Side-chain replacements in a nanobody designed against a LysR family protein

The target is a LysR family substrate-binding domain-containing protein from Mesorhizobium.

Target sequence: MSAALYEHLPHLLSRLRETYPDIHPKLIEVSTNEQIAALSRSEIDIGFVHPPLGTDERLDIHGYPAEDLIAVLPDDRHTHGVTLTDIARHGLIMFPAVQGPALHARIMDTFTRAGLEVRIVQEATRALTMLSLVAAGFGAALLPRSTQRLVFQGVRYAAIADVSLPAWPLAVIAKRRPRPAIVDSVWKLLEARSDVS

Starting nanobody, numbered sequentially along the chain: QVKLQESGGGLVQPGESLTLSCAVSVRGLSIEYLGWYRQAPGKQREMVASIDSDGYPYYLDSVKGRFTVSRDNTKNTVKLQMNSLKPEDTAIYYCNAQAFEGSTYKPYWGQGTQVTVSS

The predicted pose of the binder on its target:
Amino acid sequence: MSAALYEHLPHLLSRLRETYPDIHPKLIEVSTNEQIAALSRSEIDIGFVHPPLGTDERLDIHGYPAEDLIAVLPDDRHTHGVTLTDIARHGLIMFPAVQGPALHARIMDTFTRAGLEVRIVQEATRALTMLSLVAAGFGAALLPRSTQRLVFQGVRYAAIADVSLPAWPLAVIAKRRPRPAIVDSVWKLLEARSDVS
Amino acid sequence: QVKLQESGGGLVQPGESLTLSCAVSVRGLSIEYLGWYRQAPGKQREMVASIDSDGYPYYLDSVKGRFTVSRDNTKNTVKLQMNSLKPEDTAIYYCNAQAFEGSTYKPYWGQGTQVTVSS
């Protein structure tokens, strides 16, 4: 599960289609550690990952602004923010640590630093699965703020009122040259992405 | 340049503690993550603990609650306090620094220090 899916990847893919319409990207959804391994074996060309990375290789890297986390809870018709105690009371729906060790640790440590015990009531690997479990009343989730772009009946999104969560770092990585020409094409688009004006 | 020098490894009994220390010499680079990786014989190297420039720690699940990573930016050191050591913690422990300089990810590694927990 990655913030890149909801904002950055669609933007990049749109620009790629406009600029290089003959390129047909293949997309796979795997964890940061799995992407690092696949990149090393040349099974992928580009990865969207959450540092720290822990590889021996020097890589090309392009950082995105870090993304805040937001709470996702069963829709109980409340409209205000929630506390970490509220989330702990619901129980936490969480991704497996191997899929994002850094983000997993930061989420769990938020509860520990607040003096809270939180129970992982279910593991899930995809945001839609987590939303379904929340809607079914299995627990609450902490997801990237961009997940709010997914309208899902039976859940509500709420800011976390009582703590400041660490931002979620996101970066794009690729092997350094030499590499397939498509990688250079994509990297050029990344470097030119200052298009907000 | 980045130079990393580990110390504090050794042989201990199960349940004992060790403190690993890494002296960090940095010139002209910003270090984003500083921490410890380990490699047991025949296994892949794995992250044990890492700490970012804001002091936020990350841990391998199997060491959480037993190990503590800390960073002293004034002394340019990173330490790993290892409590309640188990035979499965036996490995070479490497200090690691990760710099995100310009458009390049640059990892740096120390030489490693052996930690052995008797079975």

All structures and binding outcomes described here are computed predictions, and none comes from an assay.

The first step combines Q98E and P107L in the binder's CDR3. Q98 rests on target P52 and hydrogen-bonds to the L53 backbone, while P107 lies along target T55 to R58. The variant is predicted to show much stronger binding than the starting design, and both replacements are kept. E98 adds a hydrogen bond to the target G54 backbone, and L107 covers L53, G54 and T55. The pose shifts, moving binder F100 and S103 from target I61 to G63. A carboxylate suits backbone NH groups and leucine offers a nonpolar surface, but their contributions cannot be separated.

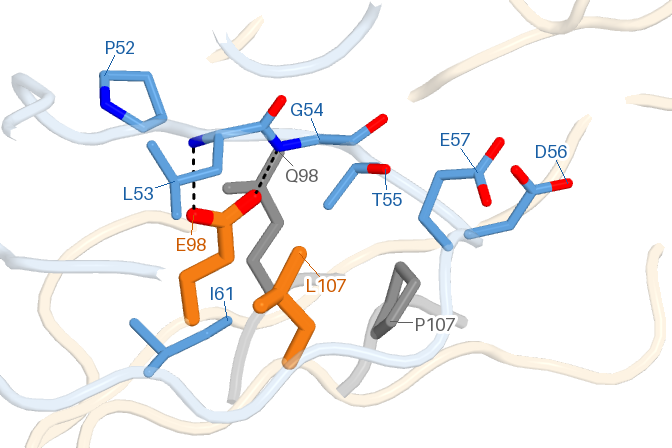
Q98E and P107L near target P52 to E57, with old side chains in gray, new ones in orange and target residues in blue. These views use one predicted model apiece and draw its polar contacts as dashes; some don't hold up in repeat predictions, and the text doesn't count them.

Next, E98W and L107A replace the two binder residues lying against target P52 to T55. Following these replacements, the binder is predicted to bind much more weakly, and neither is kept. No reliable pose emerges. Tryptophan may be too bulky for the glutamate's place, and alanine may be too small to cover the target loop.

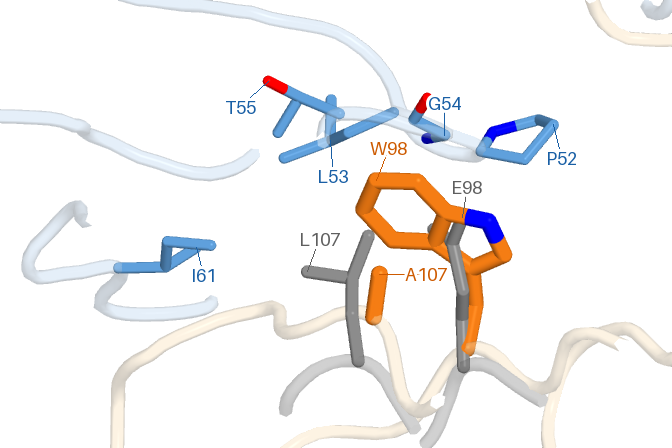
E98W and L107A laid onto the earlier design's pose, beside target P52 to T55 and I61.

The third step pairs S103N with L107Q in CDR3. S103 makes a backbone hydrogen bond with target G63, and L107 covers target L53 to T55. Set against the best design so far, the variant has far inferior predicted binding and is dropped. N103 adds a hydrogen bond to target S194 and Q107 bonds to the G54 and T55 backbone, but binder Y105 loses its backbone bond with target I61. The new polar contacts may not repay this loss and that of the leucine's packing.

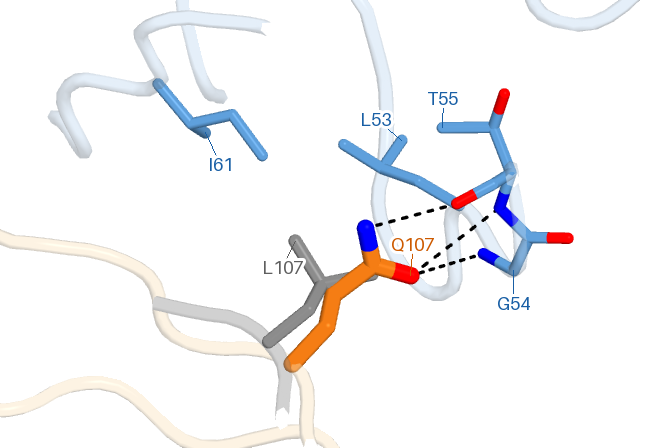
L107Q beside target L53, G54, T55 and I61.

S103Q alone then alters the residue whose backbone pairs with target G63. The variant is expected to bind on par with the best design so far, so serine stays. Q103 preserves the pairing, leans on target H62 and hydrogen-bonds to D195. These additions may be too exposed to solvent to count for much.

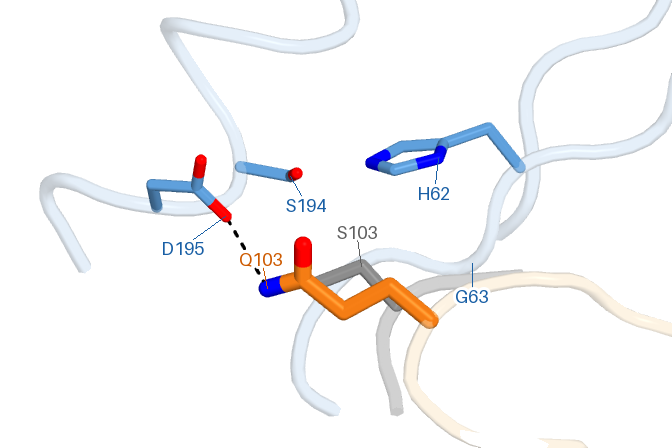
S103Q with target H62, G63, S194 and D195.

The fifth step makes E98N and S103T, where the old residues bond to the target backbone at L53 and G54, and at G63, respectively. Following these replacements, modelled binding is much weaker, and both are discarded. N98 still reaches target P52 and L53 but not G54, while T103 touches S194 and gives up the G63 bond. Asparagine's shorter reach and threonine's branching close to the main chain could each be responsible.

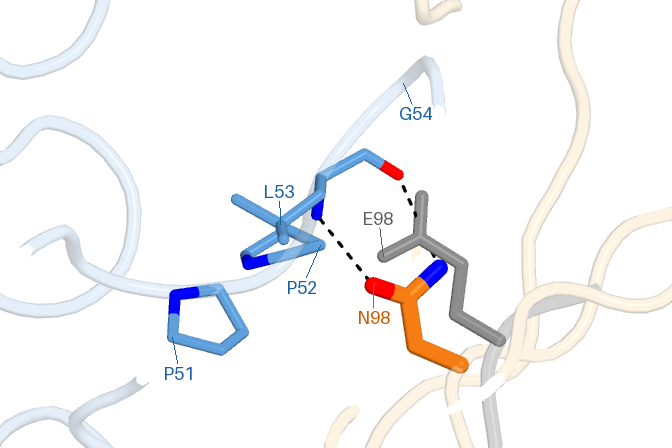
E98N beside target P51 to G54.

E98Q and S103Y probe the same contacts, with target P52 to G54 and with G63. Compared with the best design so far, this variant has inferior computed binding and is not retained. Y103 keeps the G63 bond and lies against target H62 and S194. Q98 bonds only to L53, and binder L107 and W109 also lose touch with target G54. A looser hold on G54 may outweigh the contacts gained elsewhere, although the tyrosine's part is not isolated.

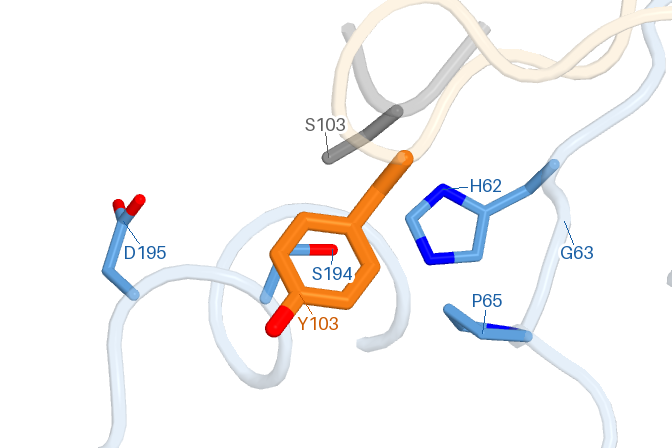
S103Y with target H62, G63, P65, S194 and D195.

The seventh step introduces Y33L in CDR1 and D52W in CDR2. Y33 lies against target P51 and P52, and D52 forms a salt bridge with target R106. The variant is predicted to show weaker binding than the best design so far, and it is set aside. L33 reaches only P52, W52 rests against P52 and R106, and binder Y105 loses its backbone bond with target I61. The added indole probably cannot make up for the lost charge pair and the poorer cover of the prolines.

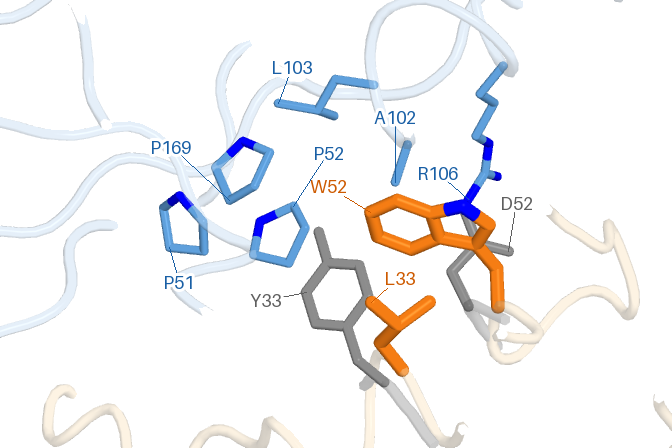
Y33L and D52W near target P51, P52, A102, R106 and P169.

G55D and Y56F follow, both in CDR2. G55 has no lasting contact with the target, whereas Y56 lies against target R106, D109 and R113. With these replacements, the binder is predicted to bind more strongly, and both are carried forward. F56 sits on the target helix at A105, R106 and D109, while D55 still makes no stable contact. A ring without a hydroxyl may settle better near the alanine, but the aspartate could also help through loop shape or attraction to nearby arginines.

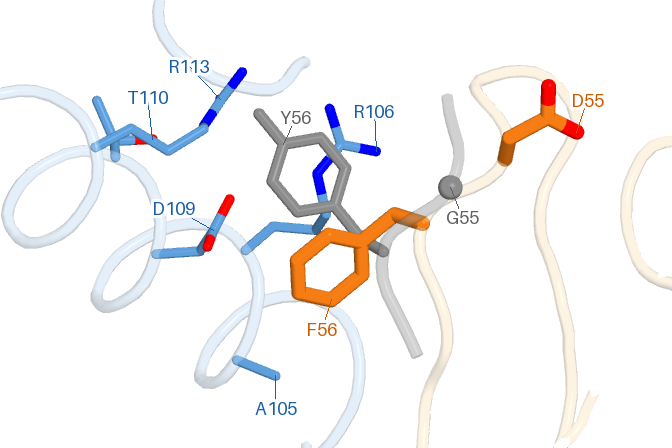
G55D and Y56F beside target A105, R106, D109, T110 and R113.

The ninth step combines Y58K in CDR2 with F100R in CDR3. Y58 contacts target A102, A105 and R106, and F100 rests on target G63. Against the best design so far, predicted binding is far inferior, and the pair is dropped. K58 only grazes target P101, while R100 stays on G63 and bonds to the Y64 backbone. The pose shifts, breaking the salt bridge between binder R45 and target D56. Lysine is probably a poor substitute for a ring on this largely nonpolar patch near R106, though R100 may contribute too.

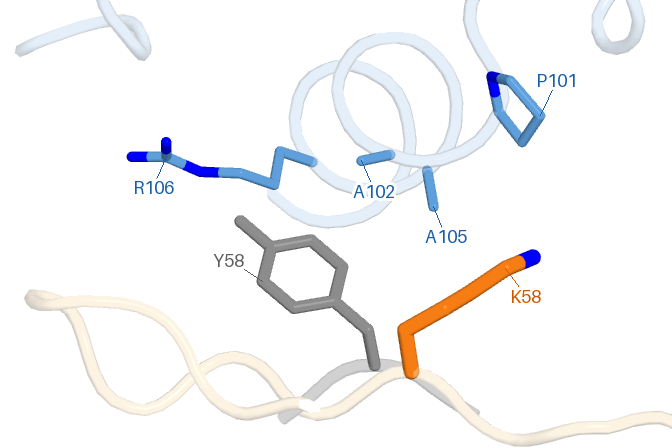
Y58K beside target P101, A102, A105 and R106.

Y33H and L107F then change the binder residues covering target P51 and P52, and L53 to T55. The variant is expected to bind far more weakly than the best design so far, and it is not kept. Its placement on the target is uncertain, so contacts cannot explain the result. Histidine may cover the prolines less well, or a rigid phenyl ring may not fit the leucine's space.

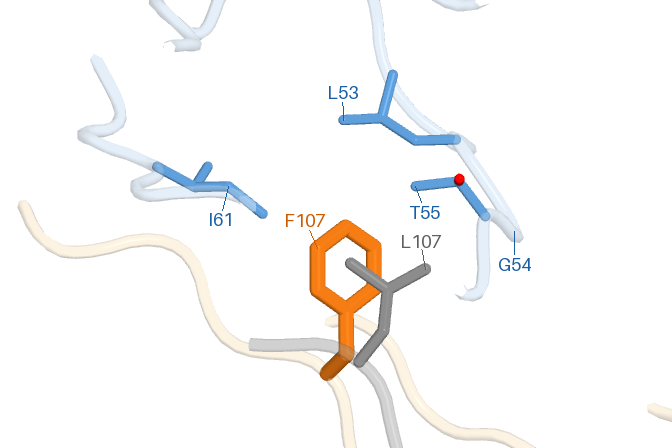
L107F beside target L53, G54, T55 and I61.

In the eleventh step, Y58F removes the hydroxyl from the ring touching target A102, A105 and R106. Following Y58F, the binder is expected to bind more strongly, and the replacement is adopted. The ring now lies against target P52, P101 and A102, and binder framework residue M47 gains contact with P101. This gain belongs to a single replacement. Without a polar tip to bury, the ring can probably settle among the prolines and alanine.

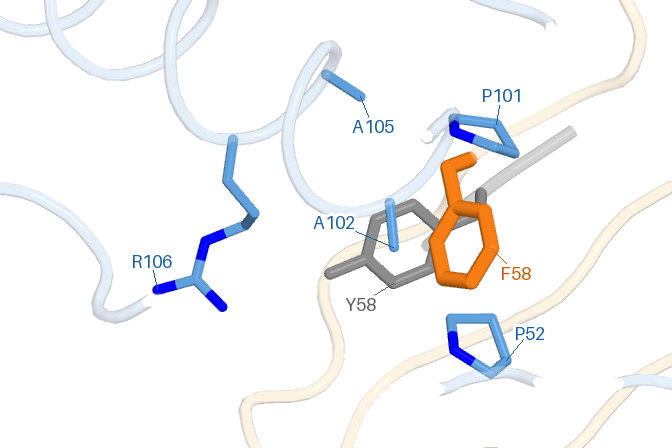
Y58F with target P52, P101, A102, A105 and R106.

T104I alters a CDR3 residue that only brushes target I61. Set against the best design so far, the variant is about equal in predicted binding, and threonine remains. Isoleucine touches I61 just as lightly, so its greater hydrophobicity seems to find little use.

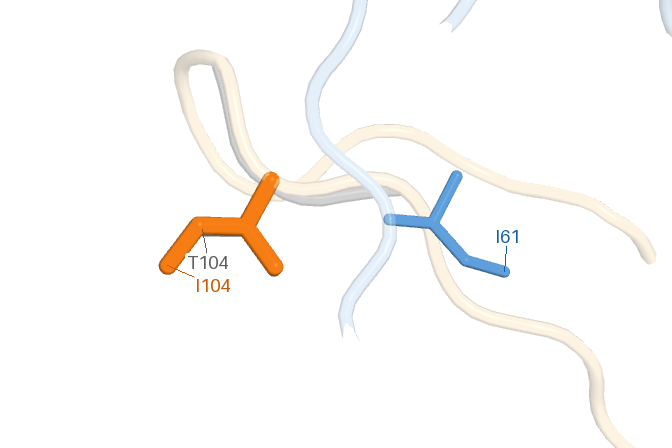
T104I beside target I61.

The thirteenth step is E98H, replacing the glutamate that rests on target P52 and bonds to the L53 and G54 backbone. The variant is predicted to show much weaker binding than the best design so far, and it is discarded. No dependable model of the complex results. With nothing else changed, the loss traces to position 98, where an imidazole probably cannot reproduce the carboxylate's reach and hydrogen bonding.

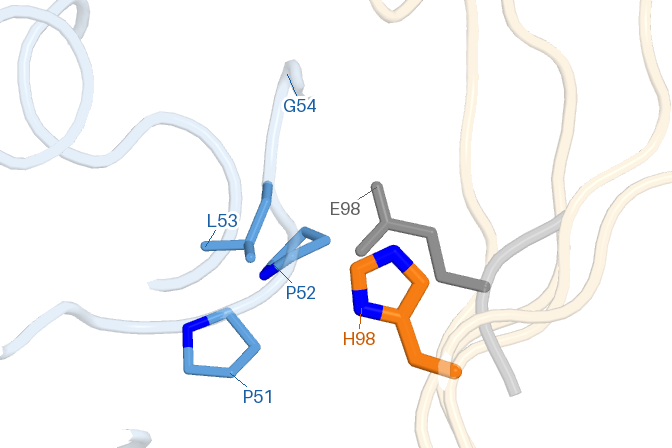
E98H beside target P51 to G54.

F58Y and L107P next restore two starting residues. F58 contacts target P52, P101 and A102, and L107 covers target L53 to T55. Following these replacements, computed binding is much weaker, and neither is kept. Y58 returns to target A102, A105 and R106, while P107 makes only glancing contact with T55 and I61. The salt bridge from binder R45 to target D56 is lost, as is the contact of binder M47 with target P101. The drop exceeds the earlier gain from Y58F, suggesting that proline adds a cost of its own.

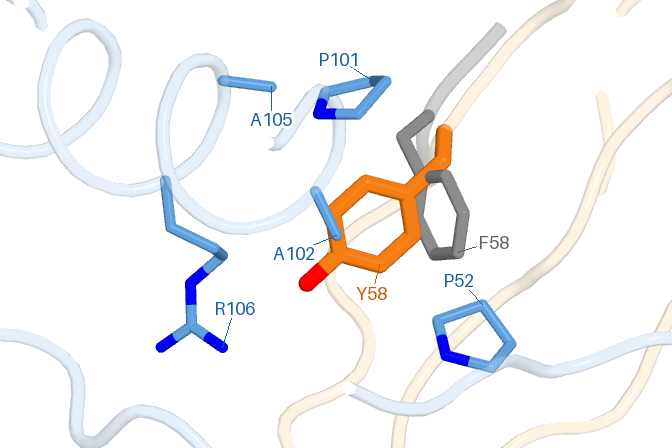
F58Y with target P52, P101, A102, A105 and R106.

The fifteenth step pairs F58Y with Y105N in CDR3. F58 sits on target P52, P101 and A102, while Y105 lies against target P51, L53 and I61 and shares a backbone bond with I61. Compared with the best design so far, predicted binding is far inferior, and the variant is dropped. It cannot be placed reliably on the target. Beyond the known cost of tyrosine at 58, a small polar asparagine probably leaves the hydrophobic patch under Y105 uncovered.

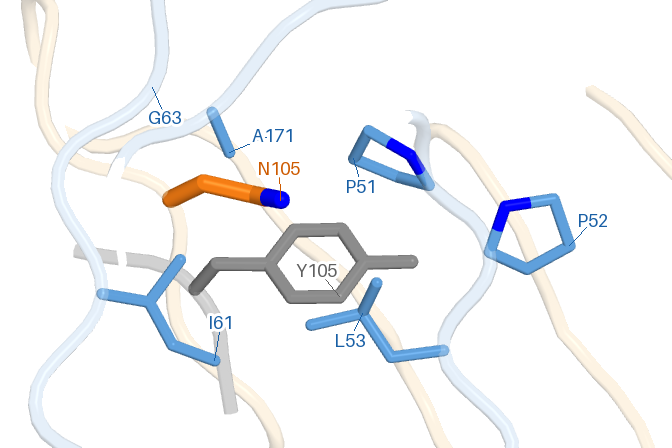
Y105N near target P51, P52, L53, I61, G63 and A171.

The best design overall is that of the eleventh step, carrying G55D, Y56F, Y58F, Q98E and P107L. Its interface is modelled with confidence, and its predicted binding is far stronger than that of the start.

Final sequence: QVKLQESGGGLVQPGESLTLSCAVSVRGLSIEYLGWYRQAPGKQREMVASIDSDDFPFYLDSVKGRFTVSRDNTKNTVKLQMNSLKPEDTAIYYCNAEAFEGSTYKLYWGQGTQVTVSS

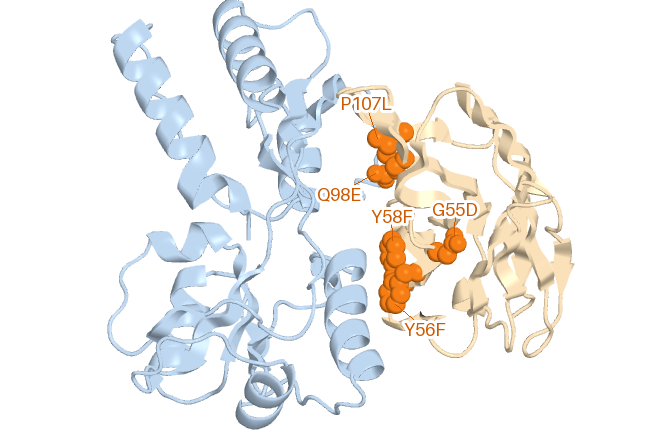
The final complex, with the target in pale blue, the binder in pale orange and side chains that differ from the start as orange spheres.

For this target, the predictions favor a binder that holds the P51 to T55 loop with both backbone hydrogen bonds and nonpolar cover. In the binder, that means glutamate at 98, leucine at 107 and tyrosines at 33 and 105, although only position 98 is tested alone. On the target surface from P101 to D109, they favor phenylalanine at binder position 58, and at 56 together with D55. The best model also has salt bridges from binder D52 and D54 to target R106 and from binder R45 to target D56, and backbone bonds from binder residues 103 and 105 to target G63 and I61.

The predictions disfavor histidine at binder position 98 and tyrosine in place of F58. Variants with tryptophan, asparagine or glutamine at 98, lysine at 58, asparagine at 105, or alanine, glutamine, phenylalanine or proline at 107 also fare worse, though always alongside a second replacement. Glutamine at 103 and isoleucine at 104 are tolerated but bring no predicted gain.